# Substitutions in a nanobody designed against a bacterial ubiquitin-like domain

Target, a bacterial ubiquitin-like domain-containing protein: MENDNGKEKADKDDNKIELEFVTTGGDLTDTFPENQPLHALKRQVMQRLGLDPSQADQFTVLRDGVELDESKKLSELGLTAGTVLFIERREVVKV

Starting nanobody (VHH): EVQLVESGGGLVQAGGSLRLSCVASGIIISGHVLAWYRQPPGNERDWVATIYKERTFYADSVKGRFTVSRDNAKNTLYLQMNSLEPEDTATYYCWDHRSQIWGQGTLVTVSS

Structure prediction before any mutation:
Amino acid sequence: MENDNGKEKADKDDNKIELEFVTTGGDLTDTFPENQPLHALKRQVMQRLGLDPSQADQFTVLRDGVELDESKKLSELGLTAGTVLFIERREVVKV
Amino acid sequence: EVQLVESGGGLVQAGGSLRLSCVASGIIISGHVLAWYRQPPGNERDWVATIYKERTFYADSVKGRFTVSRDNAKNTLYLQMNSLEPEDTATYYCWDHRSQIWGQGTLVTVSS
Repeated sequence: MENDNGKEKADKDDNKIELEFVTTGGDLTDTFPENQPLHALKRQVMQRLGLDPSQADQFTVLRDGVELDESKKLSELGLTAGTVLFIERREVVKV
Repeated sequence: EVQLVESGGGLVQAGGSLRLSCVASGIIISGHVLAWYRQPPGNERDWVATIYKERTFYADSVKGRFTVSRDNAKNTLYLQMNSLEPEDTATYYCWDHRSQIWGQGTLVTVSS
């Protein structure tokens, strides 16, 4: 099956991008599948860092202080390898 | 026991500069994610700048004019604000991501 969202190394192995997530539970640097929507990665990262993923709707994902559209796949967000993303409570960003 | 205390706000003319300080107690800020936010009168709180490890991040509206920094020996976060505009008028808050603690705020008023 073709899982190609672009033409990076494009071949058979590499639909992943290295990202660093920073949260209240700590930070996590890893590679993540580019085909996965950001909201799913948010929950995954929260769980890995000891936060309750059922509370994920209370948090948003920021790049340079700007909320990302979490319904988009990573490949659709214009991210580069090594990008730092912050998972912040929505009340910090908007209230 | 954990406290963040901002200072350095005041009245300044457009084009002027101010340096805000945020002194932490009850925590050691080394390694923390620290940020400045601001709340303009009658508006929502907006992100201004973040420092994490040796990296700094800025809202587009302040890039090139504001510089966030910290002095770990003094347990203090700074915001150097240059080329101030009336739109920068706000109460400025420091915030520690790990502890989720806000300071009390320091008012900056920029007159034209």

The site centres on target strands that carry the hydrophobic V22, L62, V84 and F86 alongside the acidic E20, D27 and E88. Target loops contribute T24, the stretch from R63 to V66, and V95, while V92 and V93 lie in a helical segment.

All structures and binding outcomes described here come from prediction, and none has been measured. Residues are numbered sequentially along each chain, not by an antibody scheme. Each round alters the best design so far and is compared with it.

## Round 1: Y52→F

Y52→F removes a hydroxyl from the binder's CDR2. The starting design has no reliable placement on the target, so Y52 has no assignable partners. The predicted effect is negative. The variant cannot be placed reliably either, leaving the result unexplained.

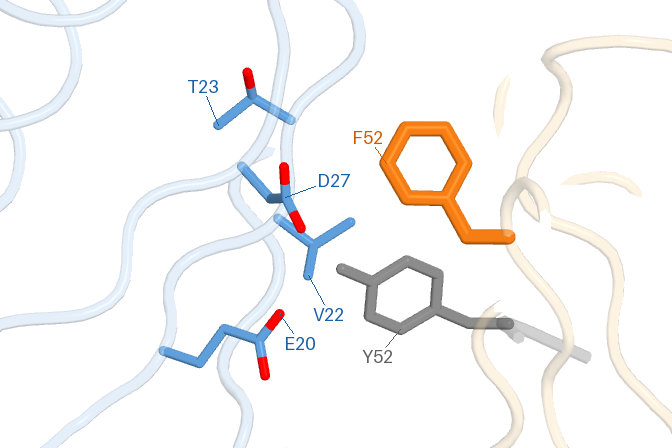
Y52→F near target E20, V22, T23 and D27, with the old side chain in gray, the new one in orange and target residues in blue. Only one of the repeated predictions is pictured each time, with dashes for its possible hydrogen bonds; the text goes by what most predictions agree on, which may be fewer bonds.

## Round 2: Y52→D

The same tyrosine, with no defined contacts, becomes a short, acidic aspartate. Predicted binding is reduced. The binder's position remains uncertain, so no particular interaction can be blamed.

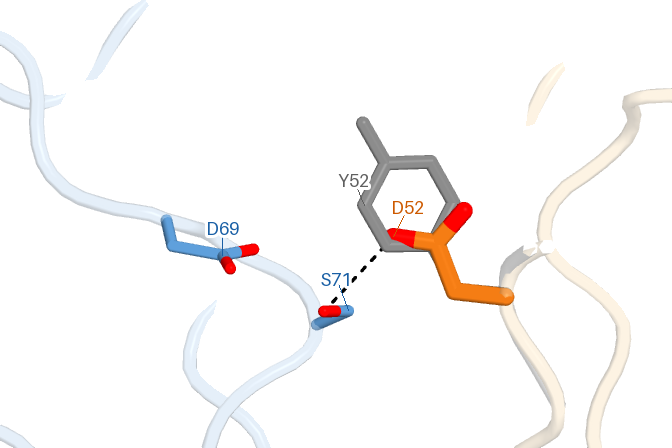
Y52→D with target D69 and S71, the old binder superimposed on the new pose.

## Round 3: Y52→V and W95→E

Y52→V in CDR2 and W95→E in CDR3 remove two aromatic side chains whose partners are unknown. The pair is predicted to impair binding. No dependable binding mode emerges, and the two effects cannot be separated.

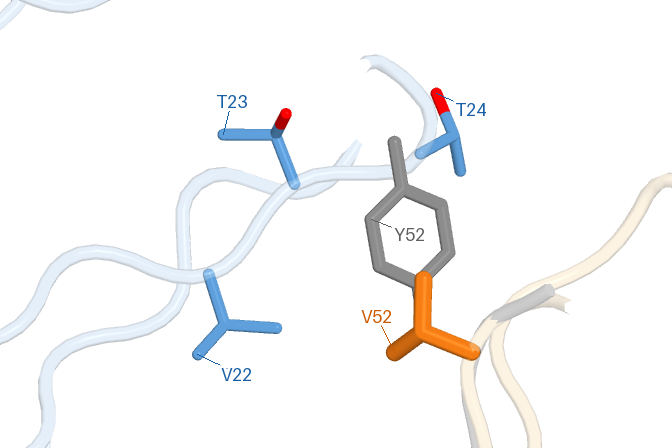
Y52→V with target V22, T23 and T24, the old binder superimposed on the new pose.

## Round 4: K53→N

K53→N replaces a CDR2 lysine, also without assignable contacts, with a neutral amide. Predicted binding is essentially unchanged, and the starting design is retained. N53 finds no consistent partner on the target, which fits the lack of any gain.

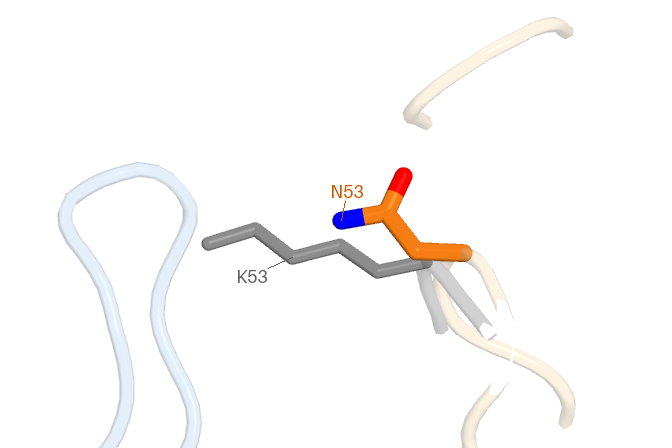
K53→N, the old binder superimposed on the new pose, with no target residue near enough to draw.

## Round 5: K53→R, Y58→A and W95→L

K53→R and Y58→A in CDR2 accompany W95→L in CDR3. None of the old residues has defined contacts. The modelled interface improves, and this variant becomes the best design so far.

R53 forms salt bridges with target E20 and D27, L95 rests against target V92, and A58 makes no persistent contact. Arginine's broad guanidinium group plausibly suits the neighbouring carboxylates, and leucine suits a hydrophobic valine, but no single substitution can be credited.

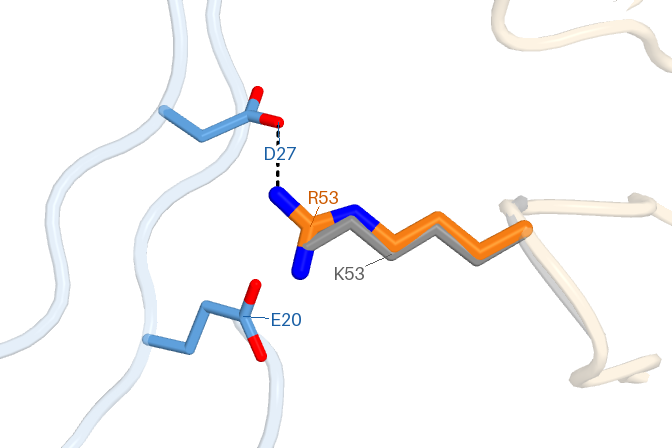
K53→R with target E20 and D27.

## Round 6: V33→P

V33 in CDR1, which lies against target F86, becomes proline. This substitution is predicted to be advantageous and is carried forward.

P33 keeps the F86 contact and also reaches target V22. Elsewhere, binder Y52 now meets target V84, and binder H97 meets target F86. The compact proline ring may restrain the loop and let its neighbours settle onto the hydrophobic strands.

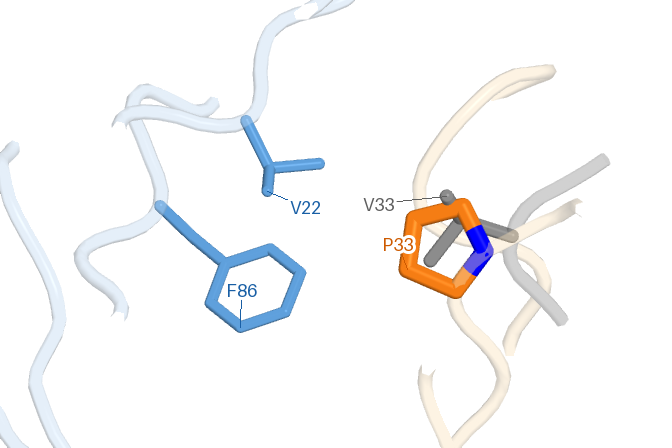
V33→P with target V22 and F86.

## Round 7: R53→K, L95→W and H97→R

R53→K and L95→W restore two starting residues, and H97→R adds a charge to CDR3. Beforehand, R53 pairs with target D27, L95 grazes target V92, and H97 sits against target F86 while hydrogen bonding to E88. The modelled interface deteriorates, so the set is dropped.

K53 pairs with target E20, W95 contacts target E88 and V92, and R97 keeps F86 while forming a salt bridge with E88. Binder R55 gains target V84. However, binder P33 loses F86, and binder Q100 and W102 respectively lose packing and a backbone hydrogen bond at V92. The bulkier CDR3 residues may make their contacts at their neighbours' expense.

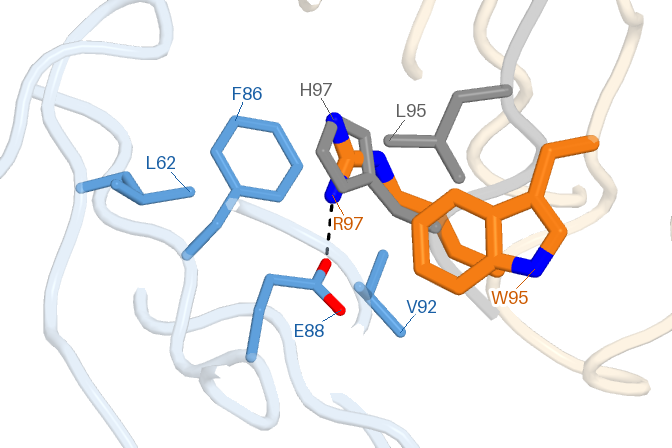
H97→R and L95→W with target L62, F86, E88 and V92.

## Round 8: F57→L

F57 in CDR2, whose ring contacts target V84, becomes leucine. The substitution is predicted to be damaging. L57 only brushes target D64, and binder R55 gains contact with V84 as binder Y52 loses it. Leucine appears to give up the ring's packing without supplying a useful alternative.

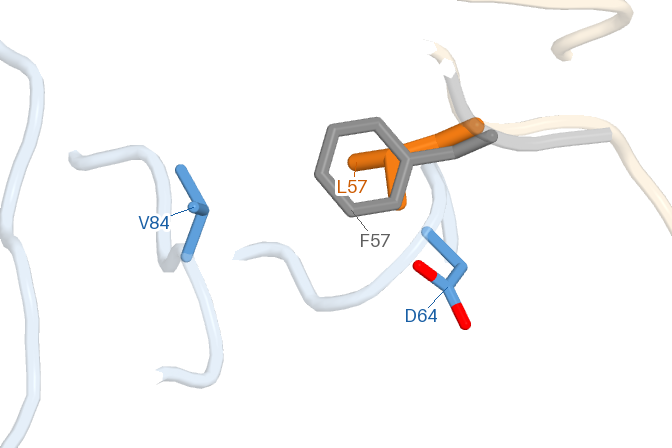
F57→L with target D64 and V84.

## Round 9: H97→Y and Q100→T

Both substitutions fall in CDR3, where H97 contacts target F86 and hydrogen bonds to E88, and Q100 touches target T24, R89 and V92. Predicted binding is improved, and both are kept.

Y97 lies against target F86 and E88 without the former hydrogen bond, while T100 retains only V92. A larger aromatic ring may cover F86 better, although its contribution cannot be separated from that of threonine.

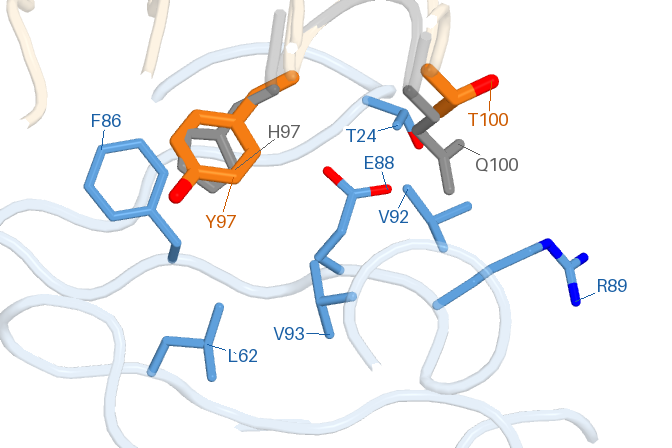
H97→Y and Q100→T with target residues including T24, F86, E88, R89 and V92.

## Round 10: L95→M

L95→M exchanges the branched CDR3 side chain that rests on target V92 for a longer, more flexible one. The predicted effect is strongly negative.

M95 makes only glancing contact with target E88, and a salt bridge gained between binder R53 and target E20 does not compensate. Both side chains are hydrophobic, so leucine's shape is probably what suits V92.

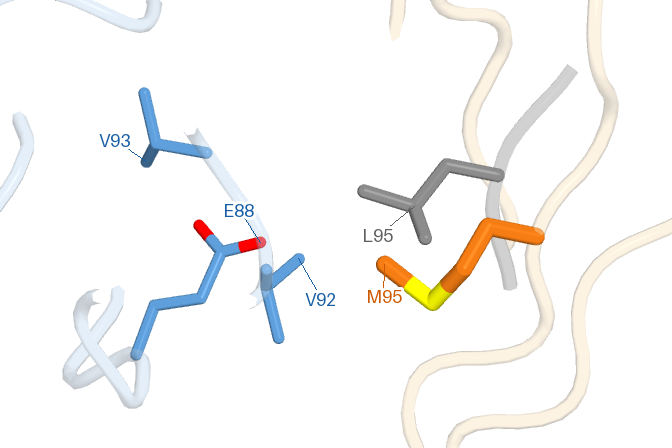
L95→M with target E88, V92 and V93.

## Round 11: R55→N and T100→N

Asparagine replaces both R55 in CDR2 and T100 in CDR3. R55 forms a salt bridge with target E20 and a hydrogen bond to the backbone of target G82, while T100 contacts target V92. Predicted binding is sharply reduced.

The binder no longer has a dependable placement. Loss of the charge pair, loss of threonine's methyl group beside V92, or both could be responsible.

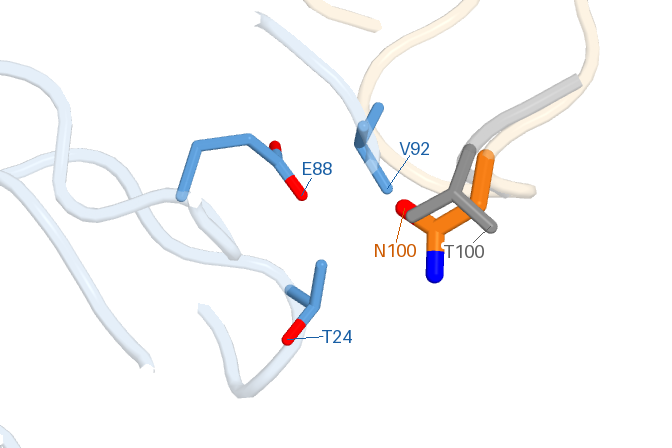
T100→N with target T24, E88 and V92, the variant superimposed on the earlier pose.

## Round 12: Y52→R, R53→Q and T100→N

Y52→R and R53→Q alter CDR2, and T100→N alters CDR3. Y52 hydrogen bonds to target E20 and D27 and also lies against V22 and V84. R53 pairs with target D27, and T100 touches target V92. The combination is predicted to be severely damaging.

No reliable pose remains. Disrupting the aromatic and charged contacts of CDR2 is a plausible cause, but T100→N, shared with round 11, may also contribute.

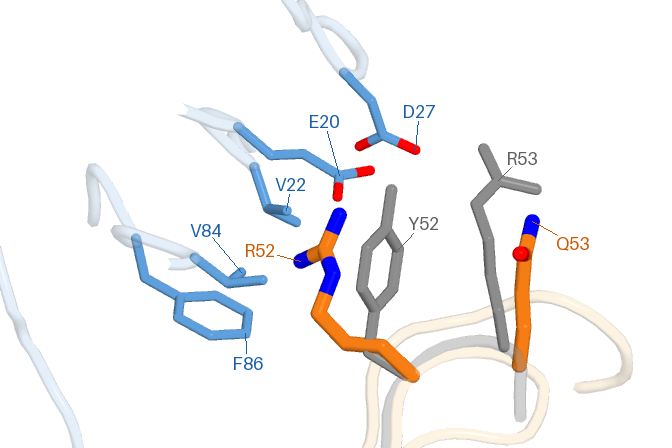
Y52→R and R53→Q with target E20, V22, D27, V84 and F86, the variant superimposed on the earlier pose.

## Round 13: F57→E

F57→E puts an acidic side chain in place of the CDR2 ring that contacts target V84. The modelled interface improves greatly, and the variant becomes the best design so far.

E57 lies against target D64, a pairing of like charges that would ordinarily be unfavourable and does not itself explain the gain. Around it, binder W47 gains contact with target V66, and binder T50 meets D64 and hydrogen bonds to its backbone. Binder Y52 gives up its hydrogen bonds to target E20 and D27. The benefit may therefore come from the binder reseating toward the target's R63 to V66 loop.

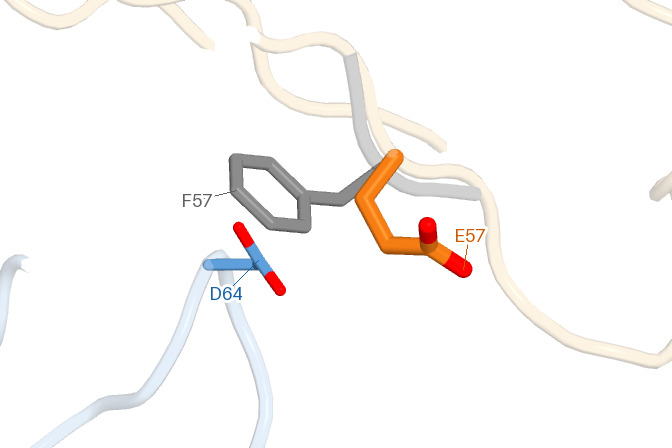
F57→E with target D64, the old binder superimposed on the new pose.

## Round 14: P33→I and Y97→R

P33→I in CDR1 and Y97→R in CDR3 change two residues that contact target F86. Y97 now also touches target L62 and hydrogen bonds to the backbone of target D64. Together they are predicted to impair binding severely.

The variant cannot be positioned with confidence. Disturbed packing around F86 is a likely reason, though this round does not apportion the loss.

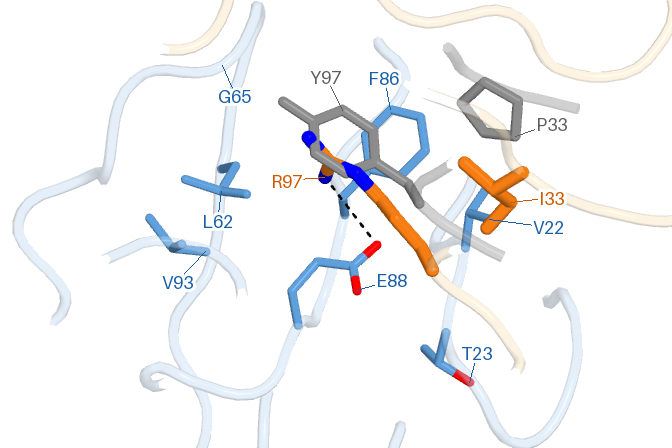
Y97→R and P33→I with target residues including V22, L62, F86 and E88.

## Round 15: R55→N

R55 in CDR2, which now forms a salt bridge with target D64 while lying near the positive target R63, becomes asparagine. The modelled interface deteriorates markedly.

N55 has no lasting target contact. Binder T50 loses its hydrogen bond to the D64 backbone, although binder Y52 regains one to target E20. Arginine's reach and charge probably help secure the target loop, and may offset the repulsion between binder E57 and D64.

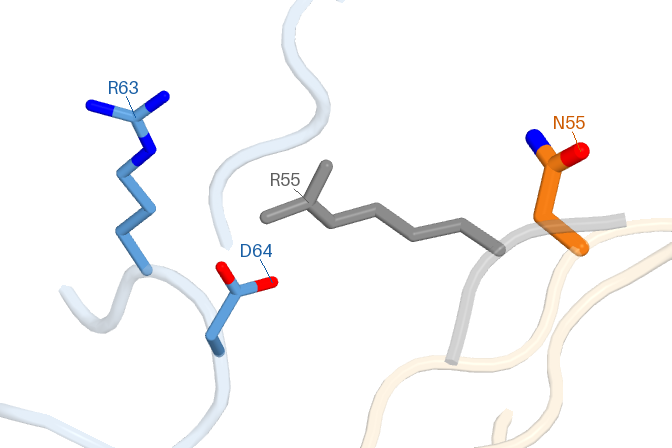
R55→N with target R63 and D64.

## Round 16: Y97→Q

Glutamine replaces the CDR3 tyrosine that spans target L62 and F86 and hydrogen bonds to the D64 backbone. Predicted binding is greatly reduced, and the binder's placement becomes uncertain. Glutamine can form hydrogen bonds but lacks a broad, rigid ring, which suggests that this position needs aromatic packing along with tyrosine's reach.

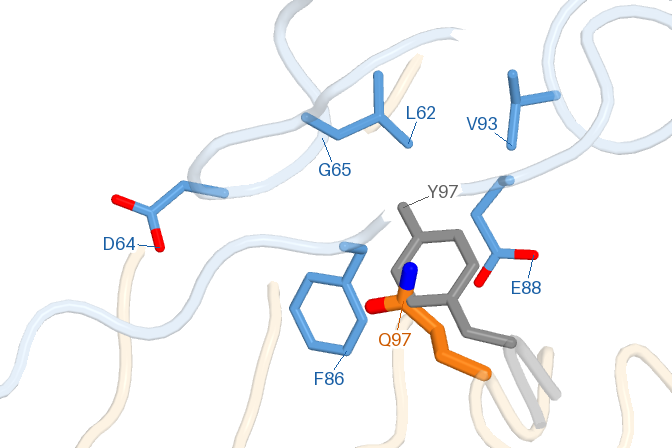
Y97→Q with target residues including L62, D64, G65 and F86.

## Round 17: R53→P and R98→V

R53→P in CDR2 and R98→V in CDR3 remove arginines that form salt bridges with target E20 and D27, respectively. The predicted effect is negative and large, with no trustworthy pose remaining. Losing charge complementarity is a reasonable explanation, although proline could also distort CDR2.

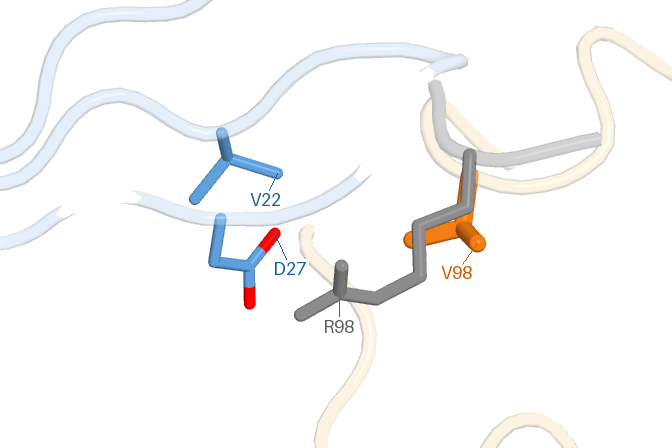
R98→V with target V22 and D27, the variant superimposed on the earlier pose.

## Round 18: P33→I

P33, the CDR1 contact with target F86, becomes isoleucine, this time alone. The substitution is predicted to be highly damaging, and the binder has no settled placement.

P33→I is thus sufficient for a loss like that of round 14, leaving the effect of Y97→R unresolved. Since valine also fares worse than proline, the position seems to favour a compact, constrained ring over β-branched side chains.

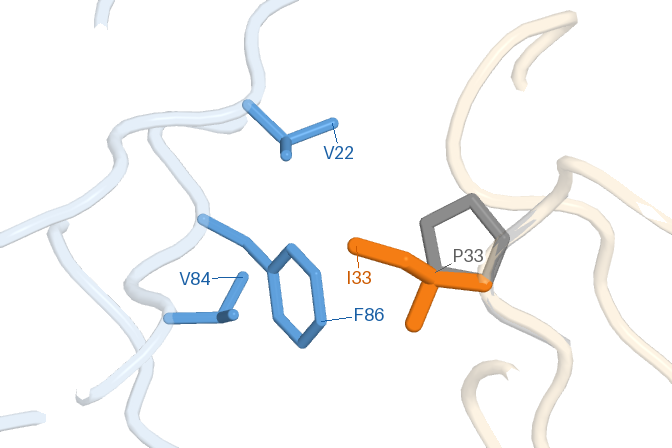
P33→I with target V22, V84 and F86, the variant superimposed on the earlier pose.

## Round 19: P33→A, L95→W and Y97→L

P33→A in CDR1 joins L95→W and Y97→L in CDR3. P33 contacts target F86, L95 contacts target V92, and Y97 engages target L62, F86 and the D64 backbone. The modelled interface deteriorates sharply.

No new contacts can be assigned reliably. All three replacements are hydrophobic, so the loss probably reflects altered shape or the missing tyrosine hydroxyl, with individual contributions unknown.

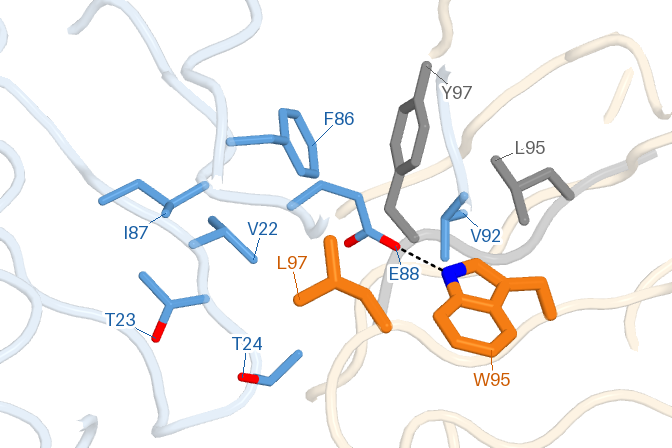
Y97→L and L95→W with target residues including V22, F86, E88 and V92.

## The resulting design

The best design overall is that of round 13, carrying V33→P, K53→R, F57→E, Y58→A, W95→L, H97→Y and Q100→T. Its predicted binding is greatly improved over the start, and its interface is modelled with confidence.

Final sequence: EVQLVESGGGLVQAGGSLRLSCVASGIIISGHPLAWYRQPPGNERDWVATIYRERTEAADSVKGRFTVSRDNAKNTLYLQMNSLEPEDTATYYCLDYRSTIWGQGTLVTVSS

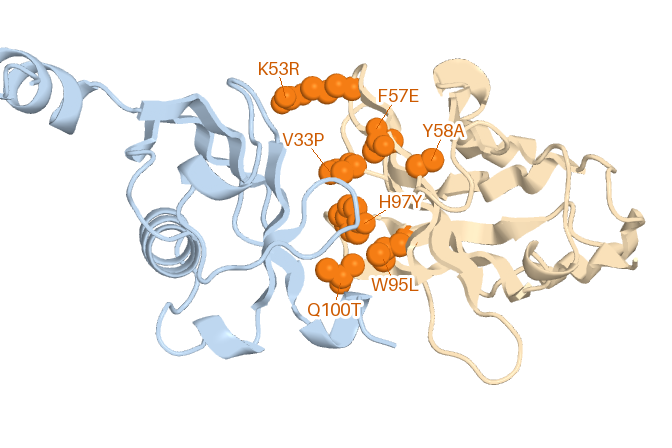
The whole final complex, with the target in pale blue, the binder in pale orange and side chains that differ from the start as orange spheres.

## What the target wants from a binder

The predictions favour closely fitted packing on the target's hydrophobic surface. Target F86 is best met by proline at binder position 33 and tyrosine at 97, which also reaches target L62 and the D64 backbone. Binder Y52 covers target V22 and V84. At target V92, the preferred arrangement has leucine at 95, accompanied by T100 and framework W102. Binder W102 and R45 also contact target V95.

Around this surface, the favoured design meets acidic residues with arginines: binder R53 with target E20, R98 with target D27, and R55 with target D64. Only R55 is supported by a substitution made alone. Glutamate is preferred at binder position 57 despite the nearby like charge, apparently because binder W47 and T50 then engage the target loop.

The predictions disfavour β-branched residues at binder position 33, methionine at 95, glutamine at 97, leucine at 57 and asparagine at 55. Tryptophan at 95, arginine at 97 and asparagine at 100 are also suspect, though they are introduced only alongside other substitutions.